HPr is a small phosphocarrier protein of the bacterial sugar phosphotransferase system, and the one targeted here comes from Arthrobacter. The site was a mostly helical surface, bordered by a strand and the C-terminal loop, and the binder was a nanobody, numbered sequentially rather than by an antibody scheme. All structures and effects on binding came from computation rather than experiment.

Target sequence: MYTRKATIAASVGLHARPAAVFVRAVNKTGLPITLAKAGLAPVDGRSLLEVMSADFACGCEVEIAVAAGSHDDSHVRRAIDQLAQLLLTDLTDPA

Starting nanobody: QVQLVESGGGSVQAGGSLRLSCAASGYTISDYVMAWFRQAPGKGDERVAVIIPIVGYTNYADSVKGRFTISQDNAKNTVYLQMNSLKPEDTALYYCASNRNPEGLDDYDNWGQGTQVTVSS

Predicted starting complex, target first:
């Protein structure tokens, strides 16, 4: 199973509008994406409430993975890579 | 051998519209970050639009927000820039770029040669 670690660049972390932007991106992948801090249980990346409640602060390292299921390996890898790239942005308004 | 080829540039009067195309060969554009840049006379390069395609994220320079739209057609392996309400200050060489490095956002390693857009008042 492909997973990737990324560091959150958004100054407010995954809260409010940045969280909404990221969760929308997760849902666009069509995959059951999970986010986890080291040593903590994963949360559902498709759920705005779960993502905000986990308190992923700026500078926090998160692990991006896909929950168990039958998915195309190349699509999973590219989706996780693009989600990690998205976390490098300040997660402000898409047009 | 990877290649980006822009088209759709030309001359238009202020208030007009143009759609630029960037056709890719040698790789699949939906796998990578794609961007449009412009270089106006006497000015540095400006990234006017970016798309992170699988995650559906787009972003724009403040100078073009609300007027320009980046999009893509995966079947044609082509990214577009729809430019509406054009102004003379939009006059520039427009070129597309891809970032094939998954570790960064601004590490563009493949560039088109550009298409000229000229907006007359």
């Amino acid at each position: 199973m492909y997973t990737r670690k990324a560091t959150i660049a958004a100054s407010v972390g995954l809260h409010a509008r940045p969280a909404a932007v990221f969760v929308r991106a997760v849902n666009k992948t069509g995959l059951p994406i999970t986010l986890a801090k080291a040593g903590l249980a994963p949360v559902d990346g498709r759920s705005l409430l779960e993502v905000m409640s986990a308190d992923f602060a700026c500078g926090c390292e998160v692990e991006i993975a896909v929950a168990a299921g039958s998915h195309d390996d190349s699509h999973v890898r590219r989706a996780i890579d693009q989600l990690a790239q998205l976390l490098l942005t300040d997660l402000t308004d898409p047009a | 051998q990877v290649q980006l080829v822009e088209s759709g540039g030309g001359s238009v009067q202020a208030g007009g519209s143009l759609r630029l195309s960037c056709a890719a060969s040698g790789y699949t554009i939906s796998d990578y970050v794609m961007a449009w840049f412009r270089q106006a006379p006497g000015k540095g390069d400006e990234r006017v639009a970016v798309i992170i395609p699988i995650v559906g994220y787009t972003n724009y320079a403040d100078s073009v927000k609300g007027r320009f739209t980046i999009s893509q057609d995966n079947a044609k392996n082509t990214v577009y820039l729809q430019m509406n309400s054009l102004k003379p200050e939009d006059t520039a060489l427009y070129y597309c770029a891809s970032n094939r490095n998954p570790e960064g956002l601004d590490d563009y390693d493949n560039w088109g040669q550009g298409t000229q857009v000229t907006v007359s008042s």

At the outset, the nanobody's CDR1 met target residues Arg78 and Gln82. CDR2 lay across a largely nonpolar patch that included Ala25, Ala79, Leu83 and Leu86, while CDR3 reached Arg4, Asp81, Gln85 and Leu88.

## Variant 1: V55L

Val55 in CDR2 rested against the target's Ala25, Gln82 and Leu83. Lengthening it to leucine was predicted to impair binding. No reliable complex emerged, perhaps because the longer side chain did not fit with the surrounding residues as they stood.

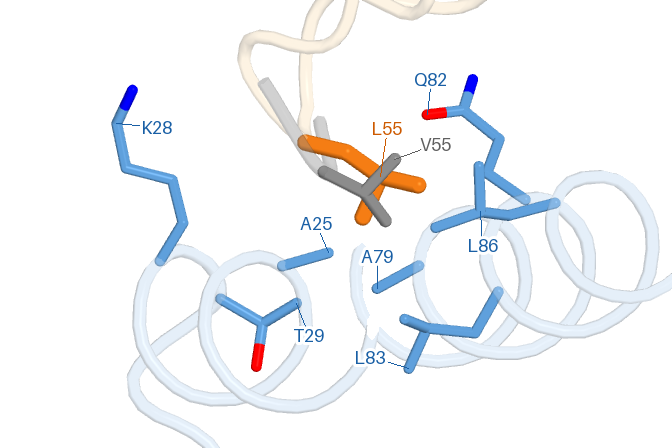
V55L near target Ala25, Gln82 and Leu83, with the old side chain gray, the new one orange and target residues blue. These views use one predicted model apiece and draw its polar contacts as dashes; only those that persist from model to model count as bonds in the text.

## Variant 2: Y57W

Tyr57, also in CDR2, contacted target Val21, Leu86, Thr89 and Pro94. Tryptophan was predicted to improve binding, and this variant became the current lead. Trp57 kept only Leu86 and Thr89, while the binder's Lys65 picked up Pro94. The broader ring may have covered the nonpolar surface of Leu86 more effectively.

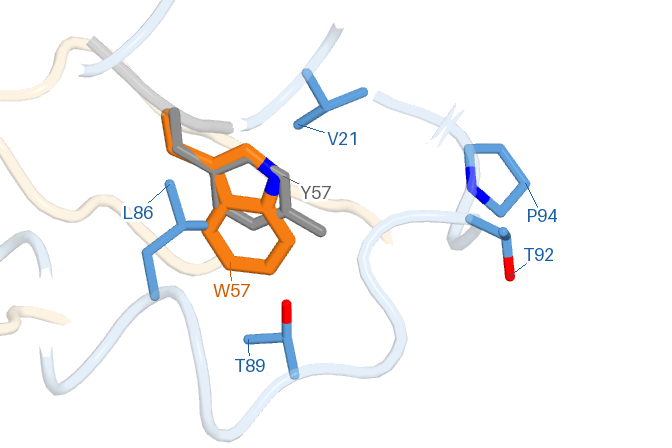
Y57W beside target Val21, Leu86, Thr89 and Pro94.

## Variant 3: S30R/I54L/W57Y/N99K

Ser30 made a backbone hydrogen bond to target Gln82, as did Ile54, which also lay against Thr29, His75, Arg78 and Ala79. Trp57 covered Leu86 and Thr89, and Asn99 grazed Gln85. Together the substitutions were predicted to impair binding severely, and the nanobody could not be placed reliably. Added positive charge near target Arg78 and loss of the tryptophan were both plausible causes.

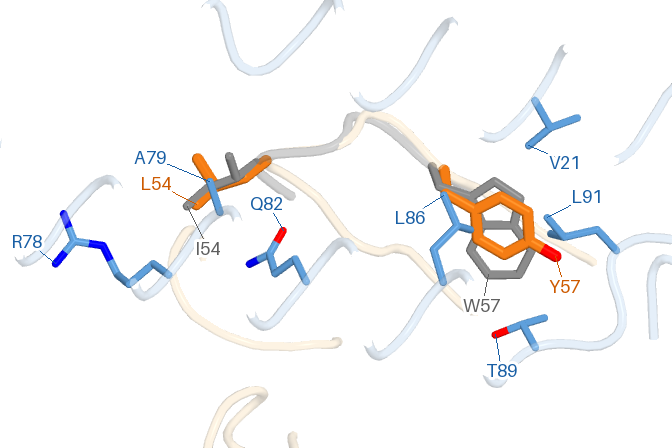
I54L and W57Y with target Arg78, Gln82, Leu86 and Thr89.

## Variant 4: D31G/Y32L/V55A/L105I

Asp31 formed a salt bridge with target Arg78, and Val55 sat on the Ala25 and Leu83 patch. Tyr32 and Leu105 made only marginal contact. A large loss of binding was predicted, with no dependable pose. The variant removed both a charge pair and nonpolar bulk, but their effects could not be separated.

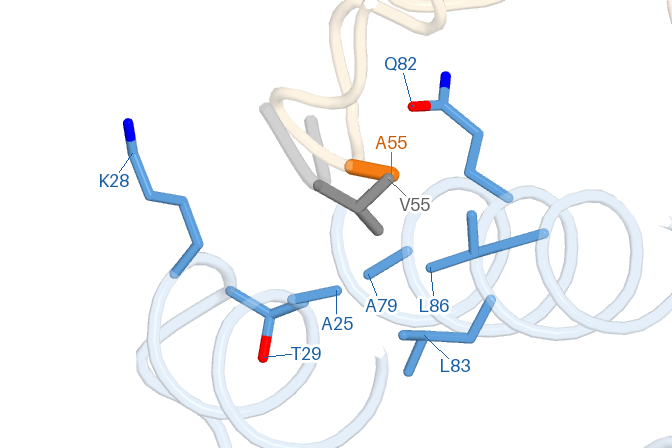
V55A, laid onto the earlier design's pose, near target Ala25, Gln82 and Leu83.

## Variant 5: I54L

Ile54 spanned target Thr29, His75, Arg78, Ala79 and Gln82. On its own, leucine was predicted to impair binding. It retained Arg78 and Gln82, including the backbone hydrogen bond, but lost the others, and binder Lys65 left target Pro94. In this setting, the differently branched side chain apparently filled the space less well.

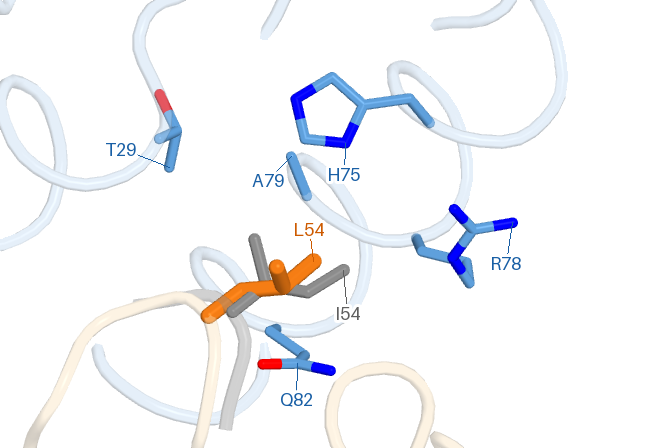
I54L among target Thr29, His75, Arg78, Ala79 and Gln82.

## Variant 6: S30N

Ser30 in CDR1 bonded to target Gln82 through the backbone. With asparagine there, binding was predicted to improve, and the substitution was carried forward. The backbone bond persisted, and a distant hydrogen bond appeared between binder Asn59 and target Asp93. The local contacts did not explain the gain.

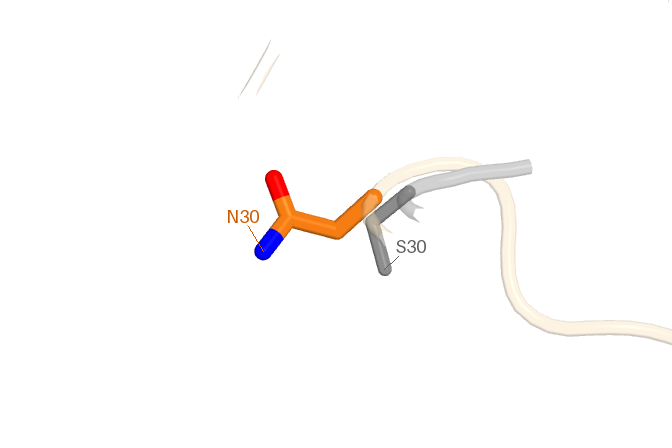
S30N, with no target residue close enough to be drawn.

## Variant 7: V55L

Val55 still contacted target Ala25, Gln82 and Leu83 when leucine was tried in the lead carrying Asn30 and Trp57. This time it was predicted to impair binding greatly. Again no trustworthy pose was found, suggesting that those substitutions had not made room for it.

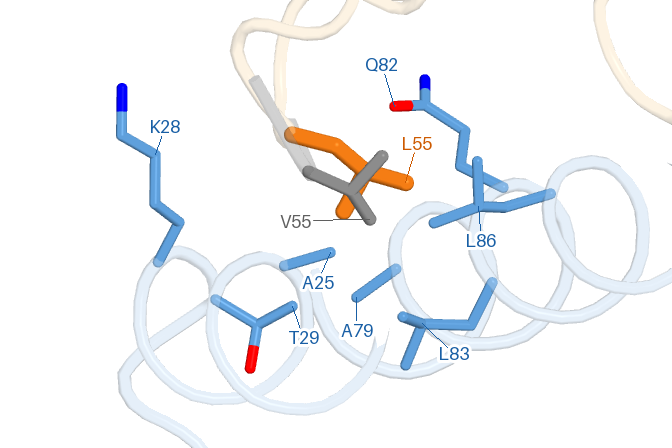
V55L facing target Ala25, Gln82, Leu83 and Leu86.

## Variant 8: D31N/Y32F/I54V/T58I

Asp31 and Tyr32 held target Arg78 by a salt bridge and a hydrogen bond, respectively. Ile54 occupied its helical niche, and Thr58 skimmed Pro94 and Ala95. The combination was predicted to impair binding sharply. The nanobody adopted a different pose, in which none of the new residues made stable contact. Removing both polar links to Arg78 while shrinking residue 54 may have released the original arrangement.

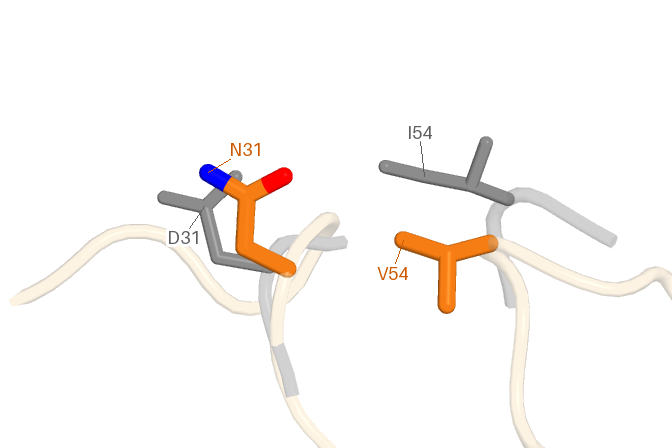
I54V and D31N, with the old binder laid onto the new pose and no target residue near enough to draw.

## Variant 9: D31E/Y32R/P53M/T58L

Asp31 and Tyr32 engaged target Arg78, Pro53 leaned on Gln82, and Thr58 lay at the fringe. Predicted binding was much poorer after these substitutions, and the complex could not be modelled with confidence. An arginine facing Arg78 could have been repulsive, though it was not tested alone.

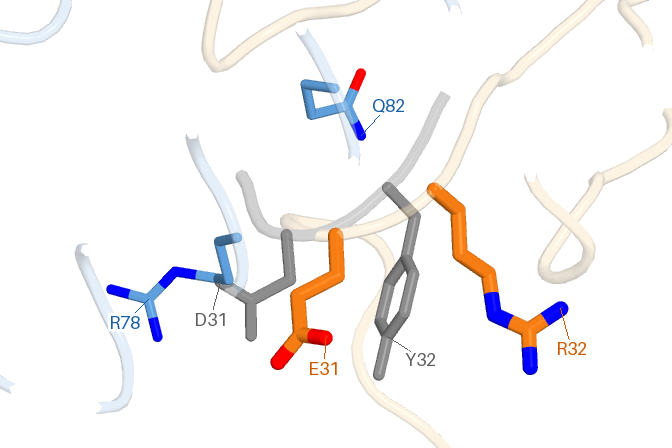
D31E and Y32R near target Arg78 and Gln82.

## Variant 10: V33T/I54L/V55L/N101P

Val33 brushed target Gln85, and Asn101 made a backbone hydrogen bond to it. Ile54 and Val55 filled the stretch between His75 and Leu83. This set was predicted to improve binding and became the current lead.

Thr33, Asn99 and the Glu103 backbone now hydrogen-bonded to target Gln85, while Pro101 settled against Asp81, Gln82 and Gln85. Leu54 kept all of isoleucine's partners except Thr29, and Leu55 extended to Leu86. In exchange, Tyr32 let go of Arg78, and Asp31 lost its backbone bond to Gln82. Each leucine had been unfavorable alone, so their fit probably depended on one another or on the changes around Gln85. No single substitution could be credited.

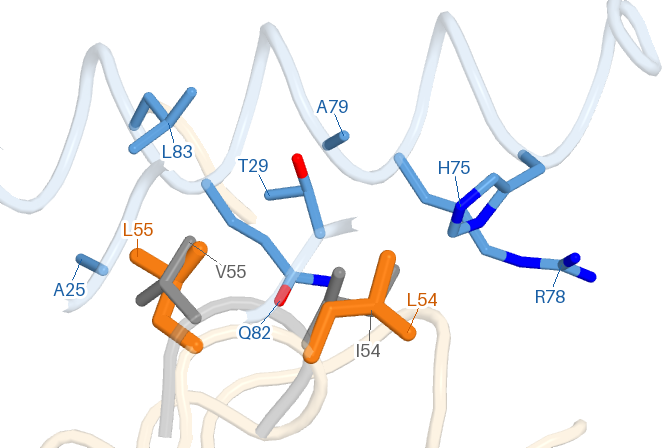
I54L and V55L against target Ala25, His75, Arg78, Gln82 and Leu83.

## Variant 11: P102H

Pro102 in CDR3 nestled against target Arg4, Asp81 and Ala84. Histidine was predicted to impair binding heavily and left no credible pose. The spot probably needed a compact residue, and proline may also have held the loop in shape.

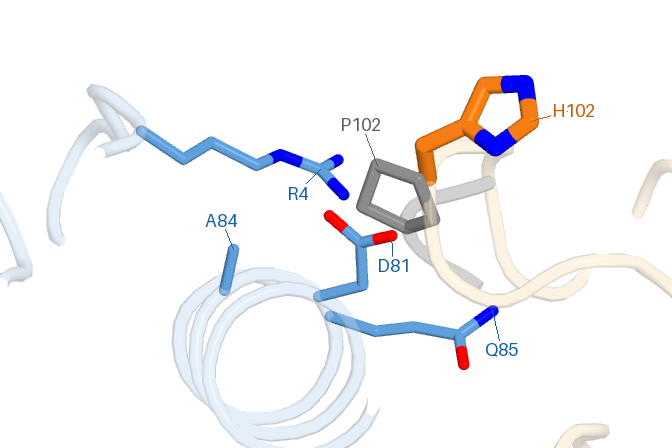
P102H near target Arg4, Asp81, Ala84 and Gln85.

## Variant 12: G104H

Gly104 made only glancing contact with target Leu88. Histidine left predicted binding essentially unchanged and was not retained. Its ring did lie against Leu88, but this peripheral contact seemed to add little.

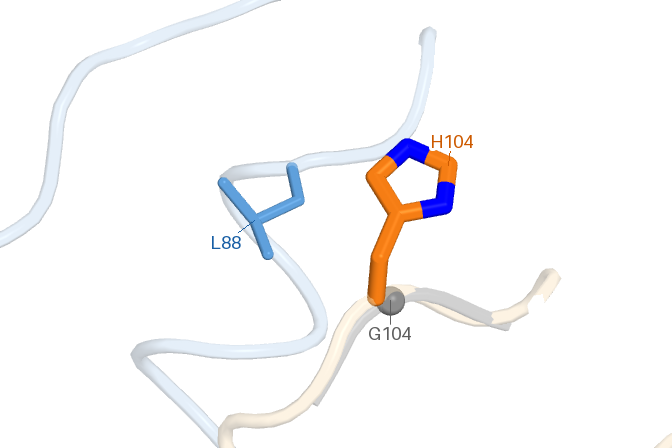
G104H beside target Leu88.

## Variant 13: E103G

Glu103 bonded to target Gln85 through the backbone. Glycine was nevertheless predicted to impair binding greatly. That bond survived, and Pro102 gained a backbone bond to target Arg4, but Asn30 and Pro53 lost Gln82, and Ile52 lost Leu86. A more flexible CDR3, or loss of negative charge near Arg4, may have shifted the whole nanobody.

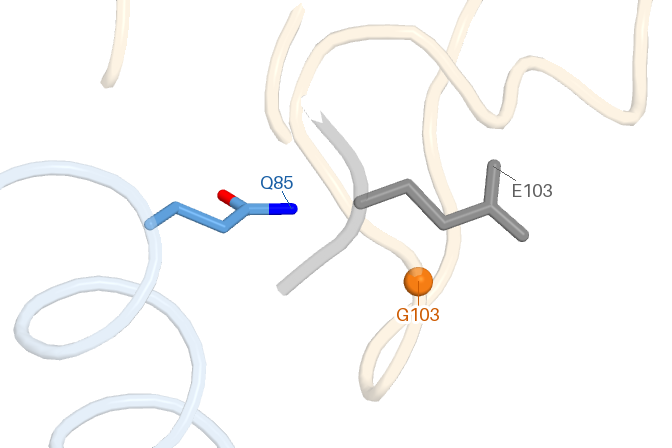
E103G next to target Gln85.

## Variant 14: I52P

Ile52 in CDR2 bridged target Gln82 and Leu86. A steep decline in binding was predicted for proline, which scarcely reached Gln82 and missed Leu86. Thr33 and Leu55 gained contacts, but Asn30, Asp31 and Leu54 lost some. Both reduced reach and a constrained backbone could have contributed.

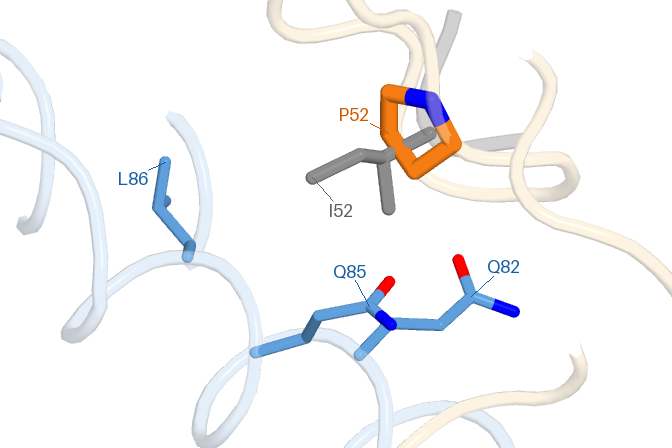
I52P with target Gln82, Gln85 and Leu86.

## Variant 15: I52A

Ile52, still touching target Gln82 and Leu86, was next shortened to alanine. This too was predicted to impair binding severely. Ala52 only grazed Gln82, and Asn30 and Pro53 lost their hold on that residue. Since alanine lacks proline's backbone constraint, missing nonpolar bulk was the likelier common cause.

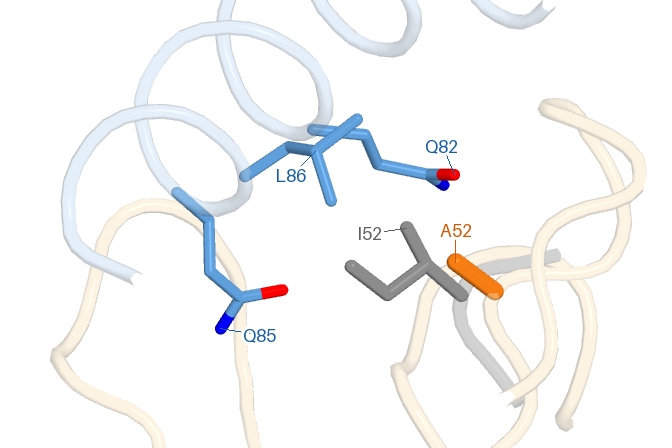
I52A with target Gln82, Gln85 and Leu86.

## Variant 16: L54Y

Leu54 lay against target His75, Arg78, Ala79 and Gln82. Tyrosine was predicted to impair binding substantially. It added contact with Thr29 and a hydrogen bond to His75, but Asp31 no longer packed against Arg78, nor Pro53 against Gln82. The large ring probably gained its contacts by displacing its neighbors.

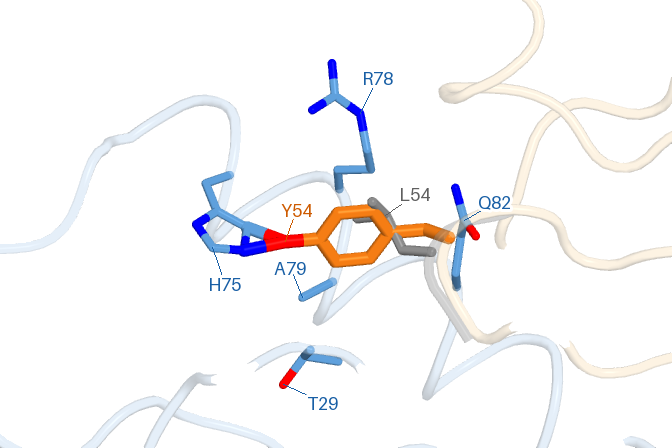
L54Y among target Thr29, His75, Arg78, Ala79 and Gln82.

## Variant 17: L55P

Leu55 covered target Ala25, Gln82, Leu83 and Leu86. Proline was predicted to impair binding. It kept the other partners but fell short of Leu86, suggesting that leucine's reach was useful in this lead.

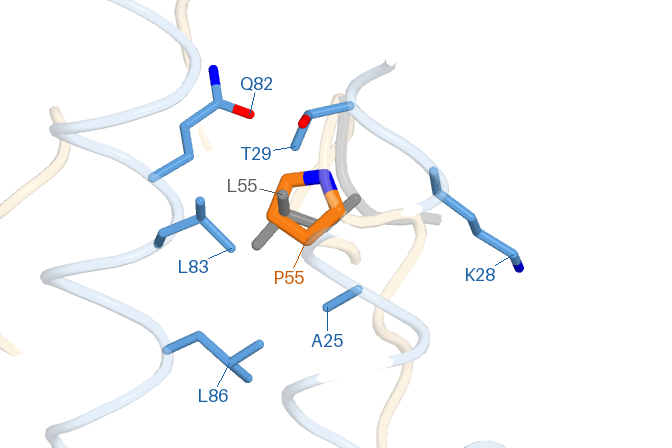
L55P facing target Ala25, Gln82, Leu83 and Leu86.

## Variant 18: P53V

Pro53 in CDR2 pressed on target Gln82. Valine was predicted to improve binding and was kept. It made only faint contact with Gln82, while Asn30 replaced Asp31 in packing against target Arg78, with the Asp31 salt bridge intact. A less constrained backbone may have let the loops settle, although the contacts offered no clear explanation.

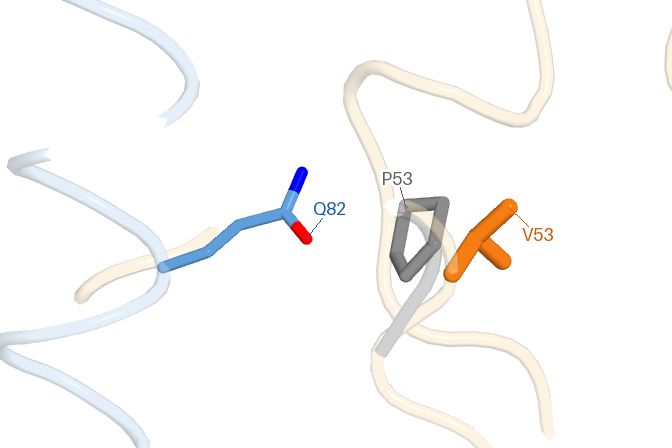
P53V beside target Gln82.

## The resulting design

The best design was variant 18, which carried S30N/V33T/P53V/I54L/V55L/Y57W/N101P. It had a confidently modelled interface and was predicted to bind far better than the starting nanobody.

Final nanobody: QVQLVESGGGSVQAGGSLRLSCAASGYTINDYTMAWFRQAPGKGDERVAVIIVLLGWTNYADSVKGRFTISQDNAKNTVYLQMNSLKPEDTALYYCASNRPPEGLDDYDNWGQGTQVTVSS

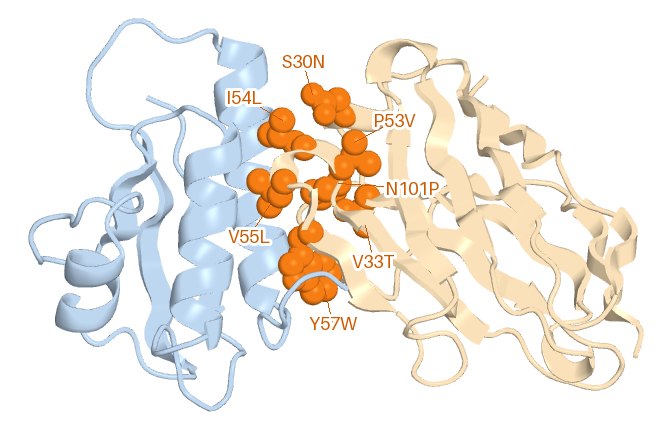
The final complex, with the target pale blue, the binder pale orange and side chains that differ from the start shown as orange spheres.

The predictions favored a nonpolar CDR2 surface laid around target Gln82, which also made backbone hydrogen bonds with binder positions 30 and 54. Isoleucine at 52 and tryptophan at 57 covered target Leu86. Medium-sized aliphatic residues suited 54 and 55, with leucines favored only when introduced together and alongside Thr33 and Pro101.

Around this core, the favored design paired Asp31 with target Arg78 and offered Gln85 hydrogen bonds from Thr33, Asn99 and the Glu103 backbone. Compact prolines at 101 and 102 lay against target Asp81. The predictions argued against shortening Ile52, placing proline at 55 or glycine at 103, and putting aromatic rings at 54 or 102. Variants that replaced Asp31 or added positive charge to CDR1 also fared poorly, though always with other substitutions present. Extra contacts at the rim or from an oversized side chain brought no predicted benefit.